# An antibody Fv against the strands and tail of an S4 domain

This site asks a binder to handle several kinds of chemistry at once. Valines and alanines on short strands lie beside arginines, a loop bearing a glutamate, and a C-terminal tail with exposed backbone. An antibody has to cover the nonpolar surface without stranding the charged and polar groups around it.

The target is an RNA-binding S4 domain-containing protein from Hyphomicrobiales: MAAARPEEASPDRARLDVWLWRARVVKTRALAARLAESGHVRVNGRRTTAPGRGVRTGDVLTIALESTVRVLRVADLGARRGPPSEARGLFVELGAAAPLN

The starting antibody Fv is: VH: QVQLVQSGAEVKKPGESLKISCKGSGYSSTSKYVGWVRQKPGKGLEWVGIIDTDESKTRYSPSFQGLVTFSADKSSSTAYLQWSSLQASDTAIYYCARLSDSYLSSGLGVWGQGTTVTVSS VL: QSVLTQPPSASGTPGQRVTISCSGGSSNIGLAGVNWYQQLPATAPKLLIYNDDERPSGVSDRFSGSKSGTSASLAISGLQSVDEADYFCAAFDVSLNAYLFGGGTKLTVL

Co-folded model of the target and the binder:
């Protein structure tokens, strides 16, 4: 799809919406796309609205969710949406932002 | 149209308790985040914290942790800020405000008129 | 001293463009959106800009926001006497787990 940039998925990149779904940040691929489209995800501090934006290991994502803000460093792109233990291996949580008490 | 109406001005002595209110209208449905902001006389804005009024979950600024308590009553669409023991340094205007959307890091889009709290002996 | 640093004052003449800076850090402005508030004398604050550069409905397009790295700027074009107010930047800080306000800038229209 020529109109879709940033970069298409490749061995060293995954789509933002796919990665958010693999990492279990959201429950479905559709919710991941909507989260990205809404402008509530930043990649290395820059807001994006493109669900297909390429992300790489080392990128820092700031994700504004309904009840919290998460800051995740991408540690692995993953190959699938696996169980929670596999999903936790896809990132390092950098922020101290805790859920509301 | 969303509005926030706060309770009236308070004159208190040190050591007294106080509970002030912030009543919303036009949002009796699911909208839920109310933030509290302090402004001391002649000073800037300070974030006190935020409450999820549906679940009564809270987050306080580190500067206010242990000093104030938030609560909410869903049936009346009212959020509360309270002190168990006021100090003179609590003298300020206290605003409630609502997130511009449902995300915690969003701006405070709707503000109450403020409640002036004066604590003096 | 506020974590988000603003000049304490700014001024301009009617019709000018004025900018107000906000300097923060990698755990706040560098990662999160910047909001701007206007506080007219003796009134509650009003949201002018959110998410770095977006305007709420009803806010004049004379107000604009921008961000570079860990710094943000509010610009007011076509300055009017009714713009005389205090202006505050704000951002969430993920390390402090807290919403931060800048110290505020008093804008005088000359």
């Amino acid at each position: 799809m020529a109109a879709a940039r940033p970069e298409e998925a490749s061995p060293d990149r995954a789509r933002l919406d796919v990665w958010l779904w693999r990492a279990r940040v959201v429950k479905t691929r559709a919710l991941a796309a909507r989260l990205a489209e809404s402008g509530h995800v930043r990649v290395n501090g820059r807001r994006t609205t493109a669900p297909g934006r390429g992300v790489r290991t080392g990128d820092v994502l700031t994700i504004a969710l309904e009840s919290t803000v998460r800051v995740l460093r991408v540690a692995d792109l993953g190959a699938r949406r696996g169980p929670p233990s596999e999903a936790r291996g896809l990132f390092v949580e950098l922020g101290a932002a805790a859920p509301l008490n | 149209q969303v509005q926030l109406v706060q309770s009236g001005a308070e004159v208190k002595k040190p050591g007294e308790s106080l509970k002030i209110s912030c009543k919303g209208s036009g949002y009796s449905s699911t909208s839920k985040y109310v933030g509290w902001v302090r402004q001391k006389p002649g000073k800037g804005l300070e974030w006190v914290g935020i409450i999820d009024t549906d679940e009564s979950k809270t987050r306080y600024s580190p500067s206010f942790q242990g000093l104030v308590t938030f609560s909410a009553d869903k049936s009346s669409s009212t959020a509360y800020l309270q002190w168990s023991s006021l100090q003179a340094s609590d003298t300020a205007i206290y605003y409630c405000a609502r997130l511009s959307d449902s995300y915690l890091s969003s701006g405070l889009g709707v503000w109450g008129q403020g409640t002036t709290v004066t604590v003096s002996s | 001293q506020s974590v988000l640093t603003q000049p304490p004052s700014a001024s301009g003449t009617p019709g000018q463009r004025v900018t107000i800076s906000c300097s923060g850090g990698s755990s706040n402005i560098g990662l999160a959106g910047v909001n701007w508030y206007q506080q007219l004398p003796a009134t509650a604050p009003k949201l002018l800009i959110y998410n770095d550069d977006e305007r709420p409905s009803g806010v004049s397009d004379r107000f604009s926001g921008s961000k570079s790295g860990t710094s943000a700027s509010l610009a007011i074009s076509g300055l009017q006497s009714v713009d005389e107010a205090d202006y505050f930047c704000a951002a969430f800080d993920v390390s402090l787990n807290a919403y931060l306000f800048g110290g505020g800038t008093k804008l005088t229209v000359l």

All structures and outcomes here are computed, with each effect judged at a predicted interface and none measured. Antibody residues carry H: for the heavy chain or L: for the light chain and are numbered sequentially along each; target residues have no prefix. Each design makes one mutation in the best design so far and is compared with it.

## The light chain at V69 and R42

L:F92D replaces a CDR-L3 phenylalanine that packs against V69. Computed binding goes down, and the model finds no reliable placement for the antibody. A carboxylate is probably a poor substitute for a ring beside a valine, where it would lose water without gaining a partner.

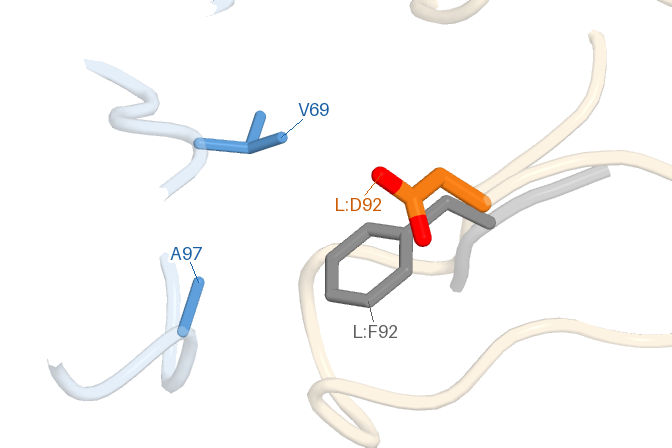
L:F92D near V69 and A97, overlaid on the earlier pose, with the old side chain gray, the new one orange and target residues blue. Each close-up shows one of several predicted models, with close polar atoms joined by dashes; the text goes by what most predictions agree on, which may be fewer bonds.

L:D52Q changes the CDR-L2 aspartate that forms a salt bridge with R42. The calculation strongly disfavors it, and the pose becomes uncertain. Glutamine can hydrogen-bond to arginine, but the missing negative charge is the likely cost.

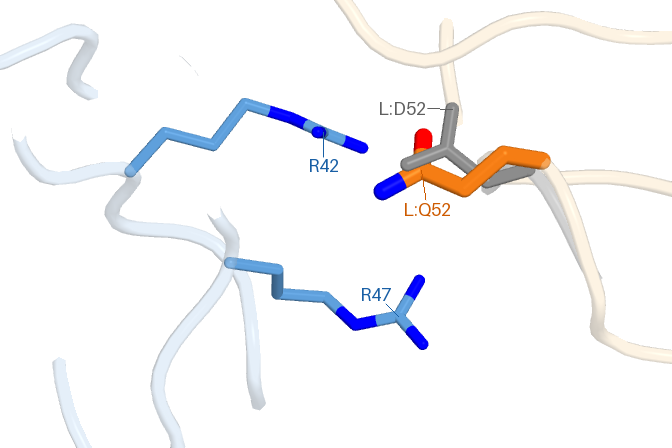
L:D52Q near R42 and R47, overlaid on the earlier pose.

L:A32M lengthens a CDR-L1 alanine that only grazes R42. Computed binding rises sharply, and this becomes the best design so far. The methionine packs against V69, and L:K67 gains a hydrogen bond to the G45 backbone. Meanwhile L:F92 leaves V69, H:Y33 leaves E66, and L:N51 loses its hydrogen bond to R42. A flexible, nonpolar chain plausibly reaches surface that alanine cannot, though the wider rearrangement may also contribute.

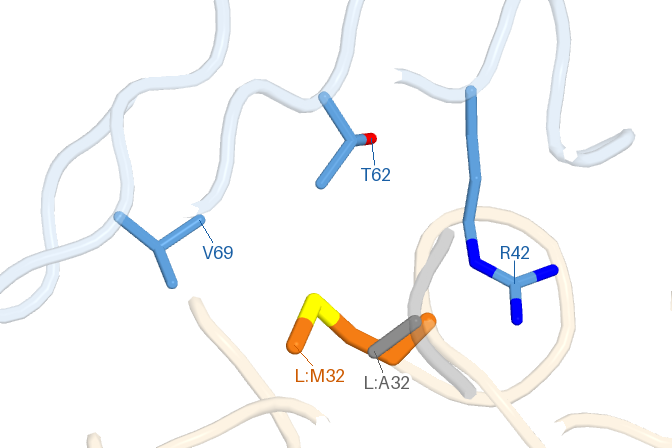
L:A32M with R42, T62 and V69.

## The heavy chain at L100

With L:M32 in place, H:D52S alters a CDR-H2 aspartate that lightly brushes L100. Computed binding is essentially unchanged, and the mutation is not kept. Serine brushes L100 just as lightly, while L:E54 gains packing against R47. This aspartate has no salt bridge to the target to lose, which may explain the tolerance.

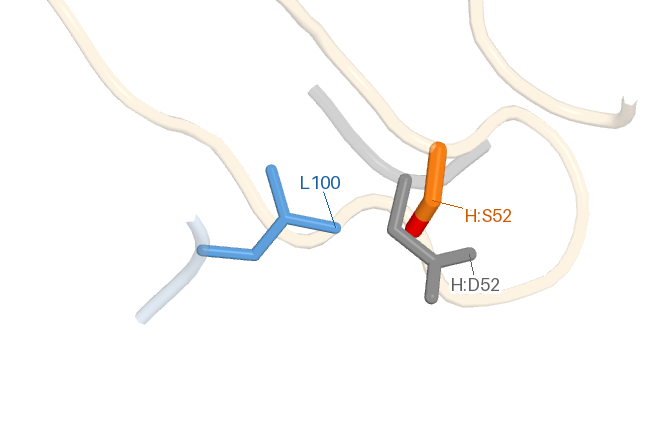
H:D52S beside L100.

H:Y33E replaces the CDR-H1 tyrosine lying against L100. This design is disfavored by the calculation. Glutamate makes no lasting target contact, and although L:N51 regains its hydrogen bond to R42, that does not compensate. The likely loss is the aromatic face that covers the leucine.

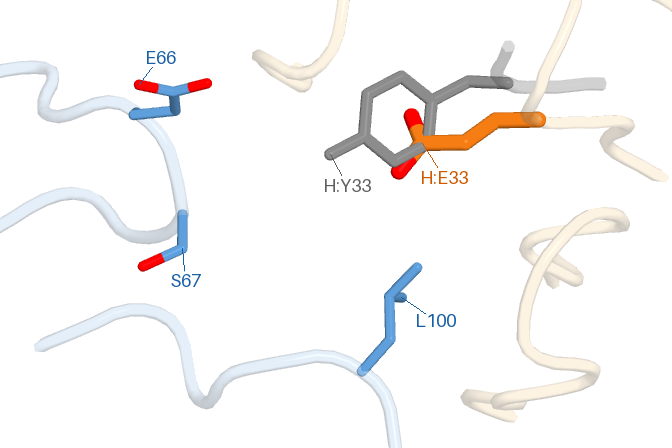
H:Y33E with E66, S67 and L100.

## The arginines and the edge near H40 and E66

L:D52N swaps the aspartate paired with R42 for its amide. Computed binding falls steeply, and no dependable pose emerges. Because asparagine keeps nearly the same size and shape, the comparison points to charge as what matters.

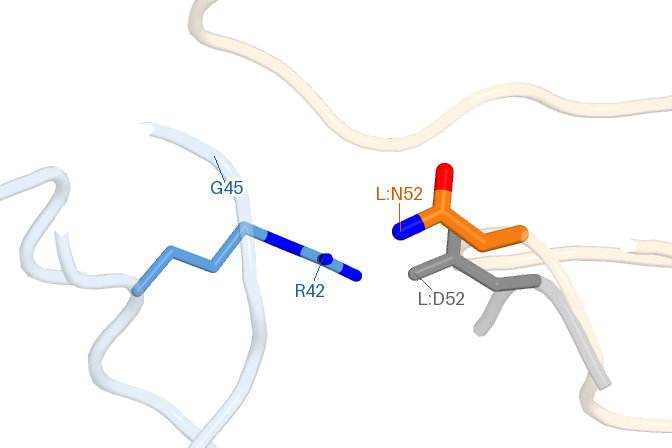
L:D52N with R42 and G45.

H:D101F puts a ring in place of a CDR-H3 aspartate in marginal contact with H40. The calculation shows no real preference, so the aspartate stays. Phenylalanine packs against E66, but a nonpolar ring probably earns little beside a charged loop residue.

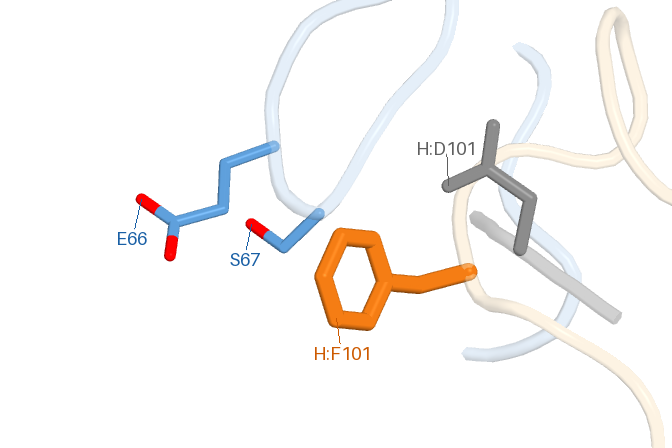
H:D101F near E66 and S67, with the earlier binder overlaid on the new pose.

H:S102G removes the side chain of a CDR-H3 serine with no consistent target contact. Computed binding holds level, and the mutation is set aside. Glycine just reaches E66, and H:L104 gains packing against L100. The serine seems to contribute little, and the added flexibility brings no net benefit.

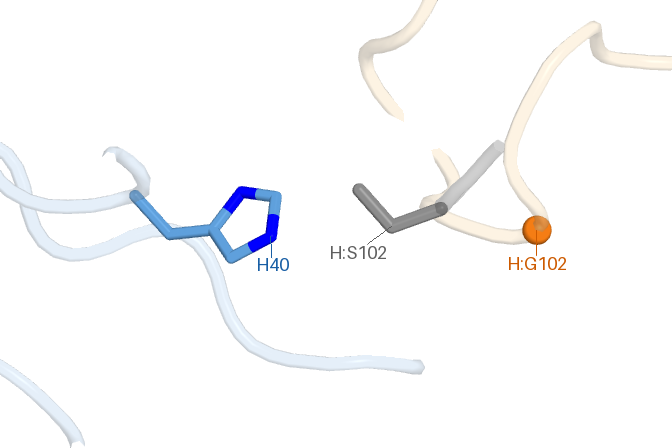
H:S102G with H40.

L:E54Q neutralizes the CDR-L2 glutamate that forms a salt bridge with R47. Computed binding stays about the same, and glutamate is retained. Glutamine still packs against R47. This ion pair may be exposed enough for water to replace it cheaply; evidently, salt bridges on the same loop can differ greatly in predicted value.

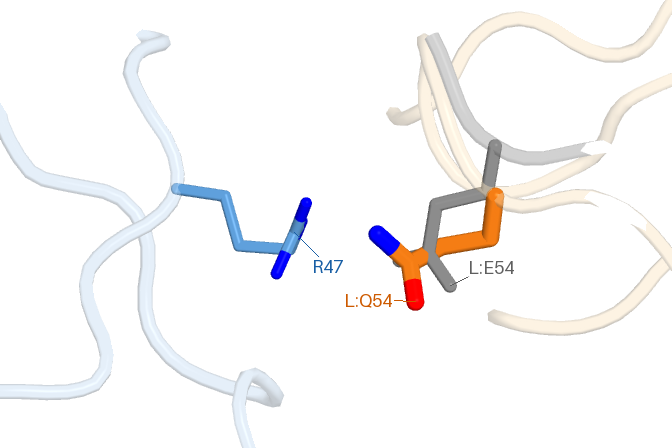
L:E54Q beside R47.

L:G33R adds a long cationic side chain to a CDR-L1 glycine at the fringe of R42. The calculation disfavors it heavily and cannot settle on a pose. Crowding, repulsion from R42 and the loss of glycine's backbone freedom are all plausible, and this design does not separate them.

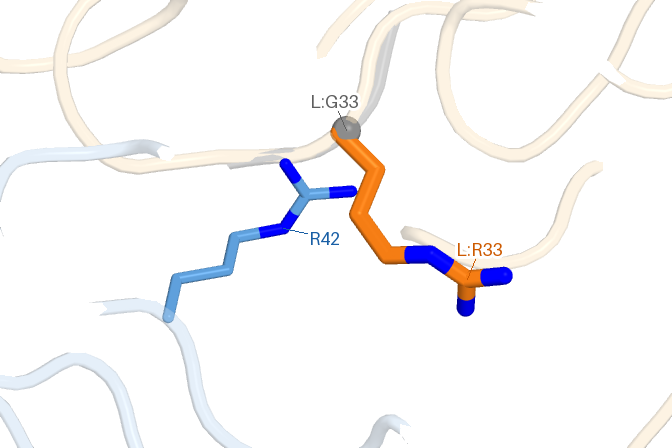
L:G33R near R42, overlaid on the earlier pose.

H:S105M enlarges a CDR-H3 serine that skims A64. Computed binding scarcely moves, and the serine remains. Methionine finds no stable target contact, though L:E54 gains packing against R47. Extra nonpolar bulk presumably helps only where there is a surface to receive it.

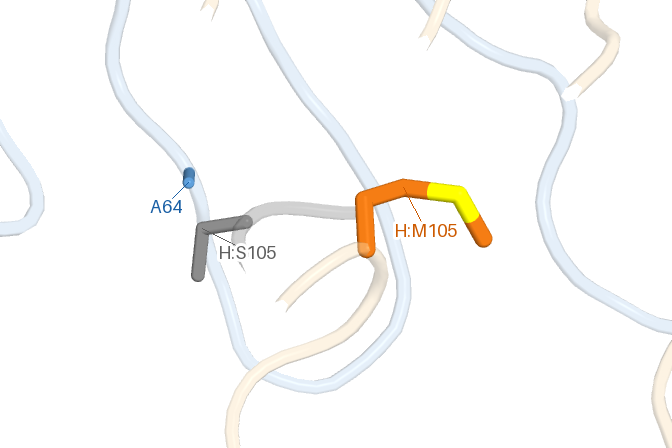
H:S105M near A64.

## Strand contacts and the tail backbone

L:M32H replaces the methionine resting on V69. Computed binding drops by a wide margin. Histidine makes only glancing contact with R42, T62, V69 and V71, and new packing between L:L31 and V60 does not make up for it. A rigid, polar ring probably cannot settle against the valine as methionine does, while alanine is too short to reach.

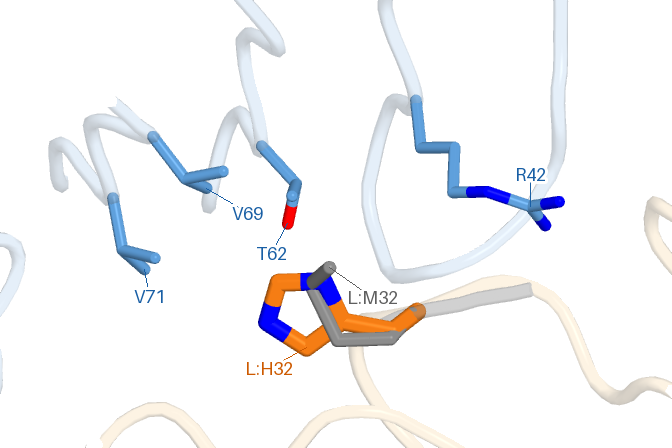
L:M32H among R42, T62, V69 and V71.

H:T58P changes a CDR-H2 threonine whose backbone hydrogen-bonds to the backbone of N101. The calculation disfavors the change. That bond disappears, proline only brushes L100, and H:K57 loses its packing on L100. Proline lacks an amide hydrogen and restricts the main chain, either of which could spoil the pairing with the tail.

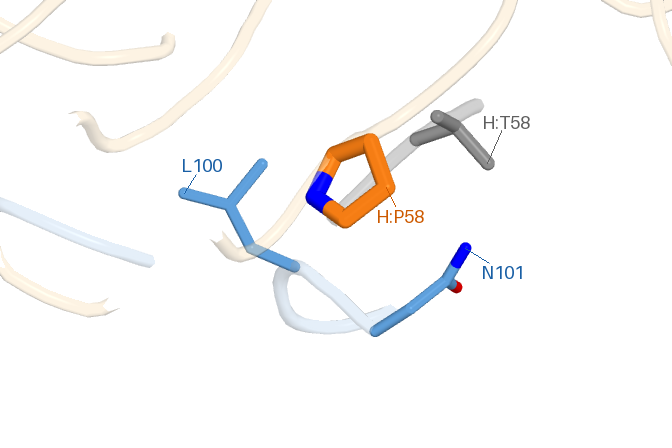
H:T58P with L100 and N101.

L:D52L places a nonpolar side chain where aspartate pairs with R42. Computed binding goes down a long way, with no trustworthy pose. Leucine, asparagine and glutamine differ in shape and polarity but all lack the charge, supporting the inference that R42 needs an anionic partner here.

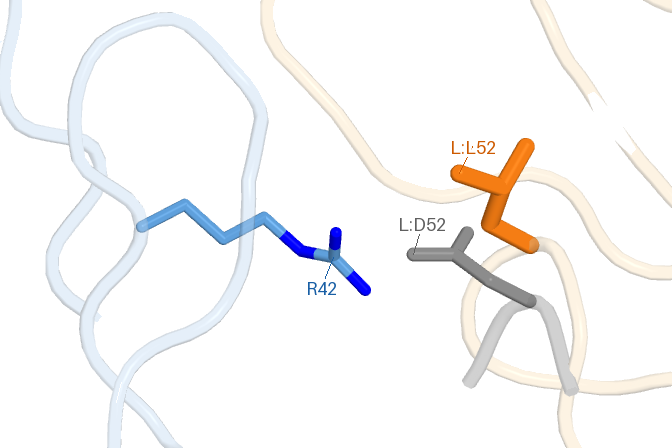
L:D52L beside R42.

## CDR-H3 along A64 to V69

H:L104F exchanges a leucine packed against T68 for a larger aromatic residue. The calculation favors it, and it joins L:M32 in the best design so far. In this model the phenylalanine has no persistent target contact, while L:V94 gains packing against A96. These contacts do not clearly explain the gain.

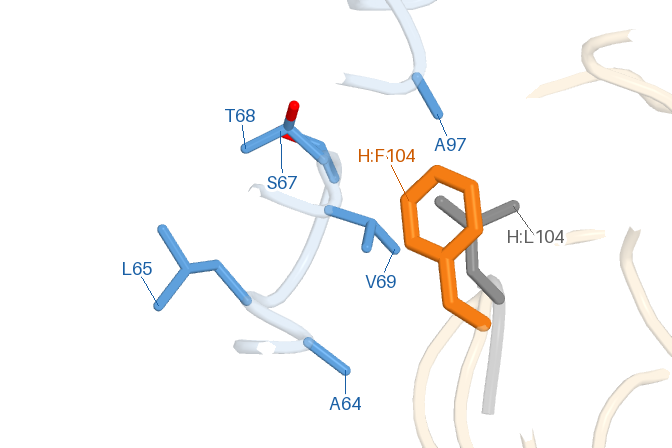
H:L104F with A64, L65, S67, T68, V69 and A97.

H:Y103H changes the neighboring tyrosine, which begins against H40, L65 and E66 in the starting design but by now only grazes E66 and S67. Computed binding goes up, and the mutation is carried forward. Histidine packs against A64 and hydrogen-bonds to the backbone of L65 and T68. Its smaller ring, with nitrogens able to donate or accept hydrogen bonds, seems to fit this turn better than tyrosine.

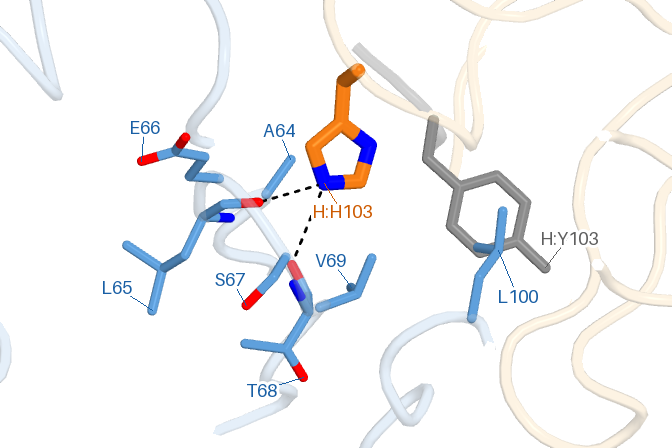
H:Y103H with target residues A64 through V69 and L100.

## CDR-L1 at T62 and V71

L:L31I alters the branching of a leucine that packs against V71 and hydrogen-bonds to T62 through its own backbone. The design is strongly disfavored by the calculation. The T62 bond survives, but the V71 packing is gone.

The tail also shifts. H:Y33 and H:I50 gain contact with P99 and H:D52 with L100, while H:I50 leaves L100, H:K57 leaves N101, and H:T58 loses its backbone bond to N101. Leucine's particular shape may be needed to reach V71 and keep the Fv seated.

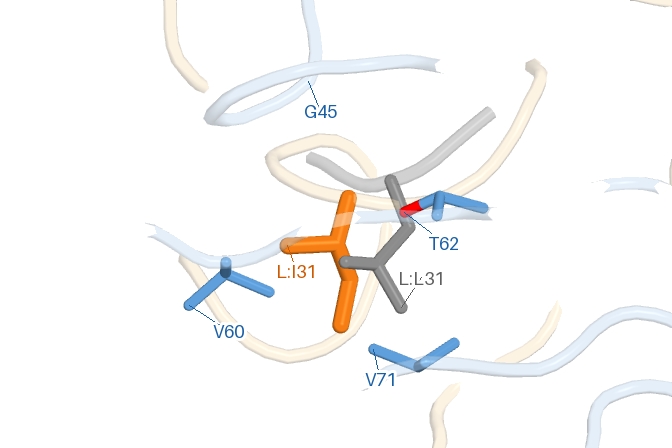
L:L31I with G45, V60, T62 and V71.

L:L31G removes that same leucine side chain from V71 altogether. Computed binding declines sharply. Again the backbone bond to T62 persists while the V71 packing vanishes, and H:I50 loses L100. Together with the isoleucine result, this suggests that the backbone bond is not enough without a side chain that fits.

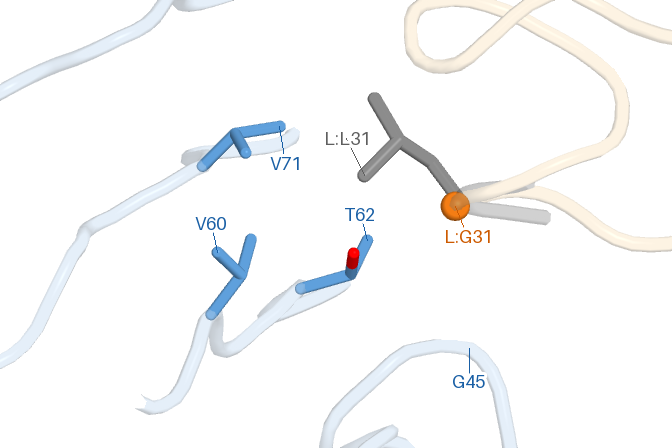
L:L31G with G45, V60, T62 and V71.

## The resulting interface

The best design overall combines L:A32M, H:L104F and H:Y103H. Its computed binding is far above that of the starting Fv, and its interface is predicted with confidence.

Its sequence is: VH: QVQLVQSGAEVKKPGESLKISCKGSGYSSTSKYVGWVRQKPGKGLEWVGIIDTDESKTRYSPSFQGLVTFSADKSSSTAYLQWSSLQASDTAIYYCARLSDSHFSSGLGVWGQGTTVTVSS VL: QSVLTQPPSASGTPGQRVTISCSGGSSNIGLMGVNWYQQLPATAPKLLIYNDDERPSGVSDRFSGSKSGTSASLAISGLQSVDEADYFCAAFDVSLNAYLFGGGTKLTVL

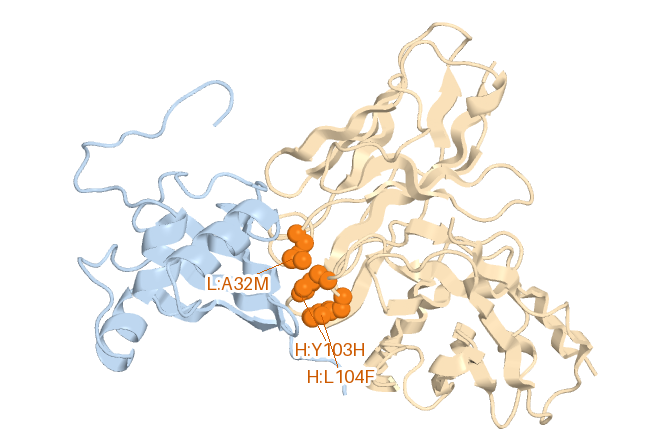
The final complex, with the target pale blue, the binder pale orange and the mutated side chains as orange spheres.

In this complex H:F104 packs against S67, T68, V69, A97 and L100, a possible explanation for its benefit that is not visible when it first appears. Conversely, L:M32 is no longer among the steady contacts, so its packing on V69 is only a tentative account of its effect.

## What the predictions favor

On the strands, the predictions favor nonpolar side chains of particular shapes: leucine at L:31 against V71, methionine at L:32, and phenylalanine over aspartate at L:92. At R42 they favor aspartate at L:52, whereas the charge at L:54 facing R47 appears dispensable.

In CDR-H3, they favor histidine at H:103 to meet the backbone of L65 and T68, with phenylalanine beside it at H:104. Along the tail, they favor tyrosine at H:33 over L100 and a backbone at H:58 free to pair with N101. The mutations tried at H:52, H:101, H:102 and H:105 make little computed difference.

The changes to avoid, by these predictions, are neutralizing L:52, putting acids at L:92 or H:33, and placing arginine at L:33, histidine at L:32 or proline at H:58. At L:31, even the swap from leucine to isoleucine is predicted to be costly.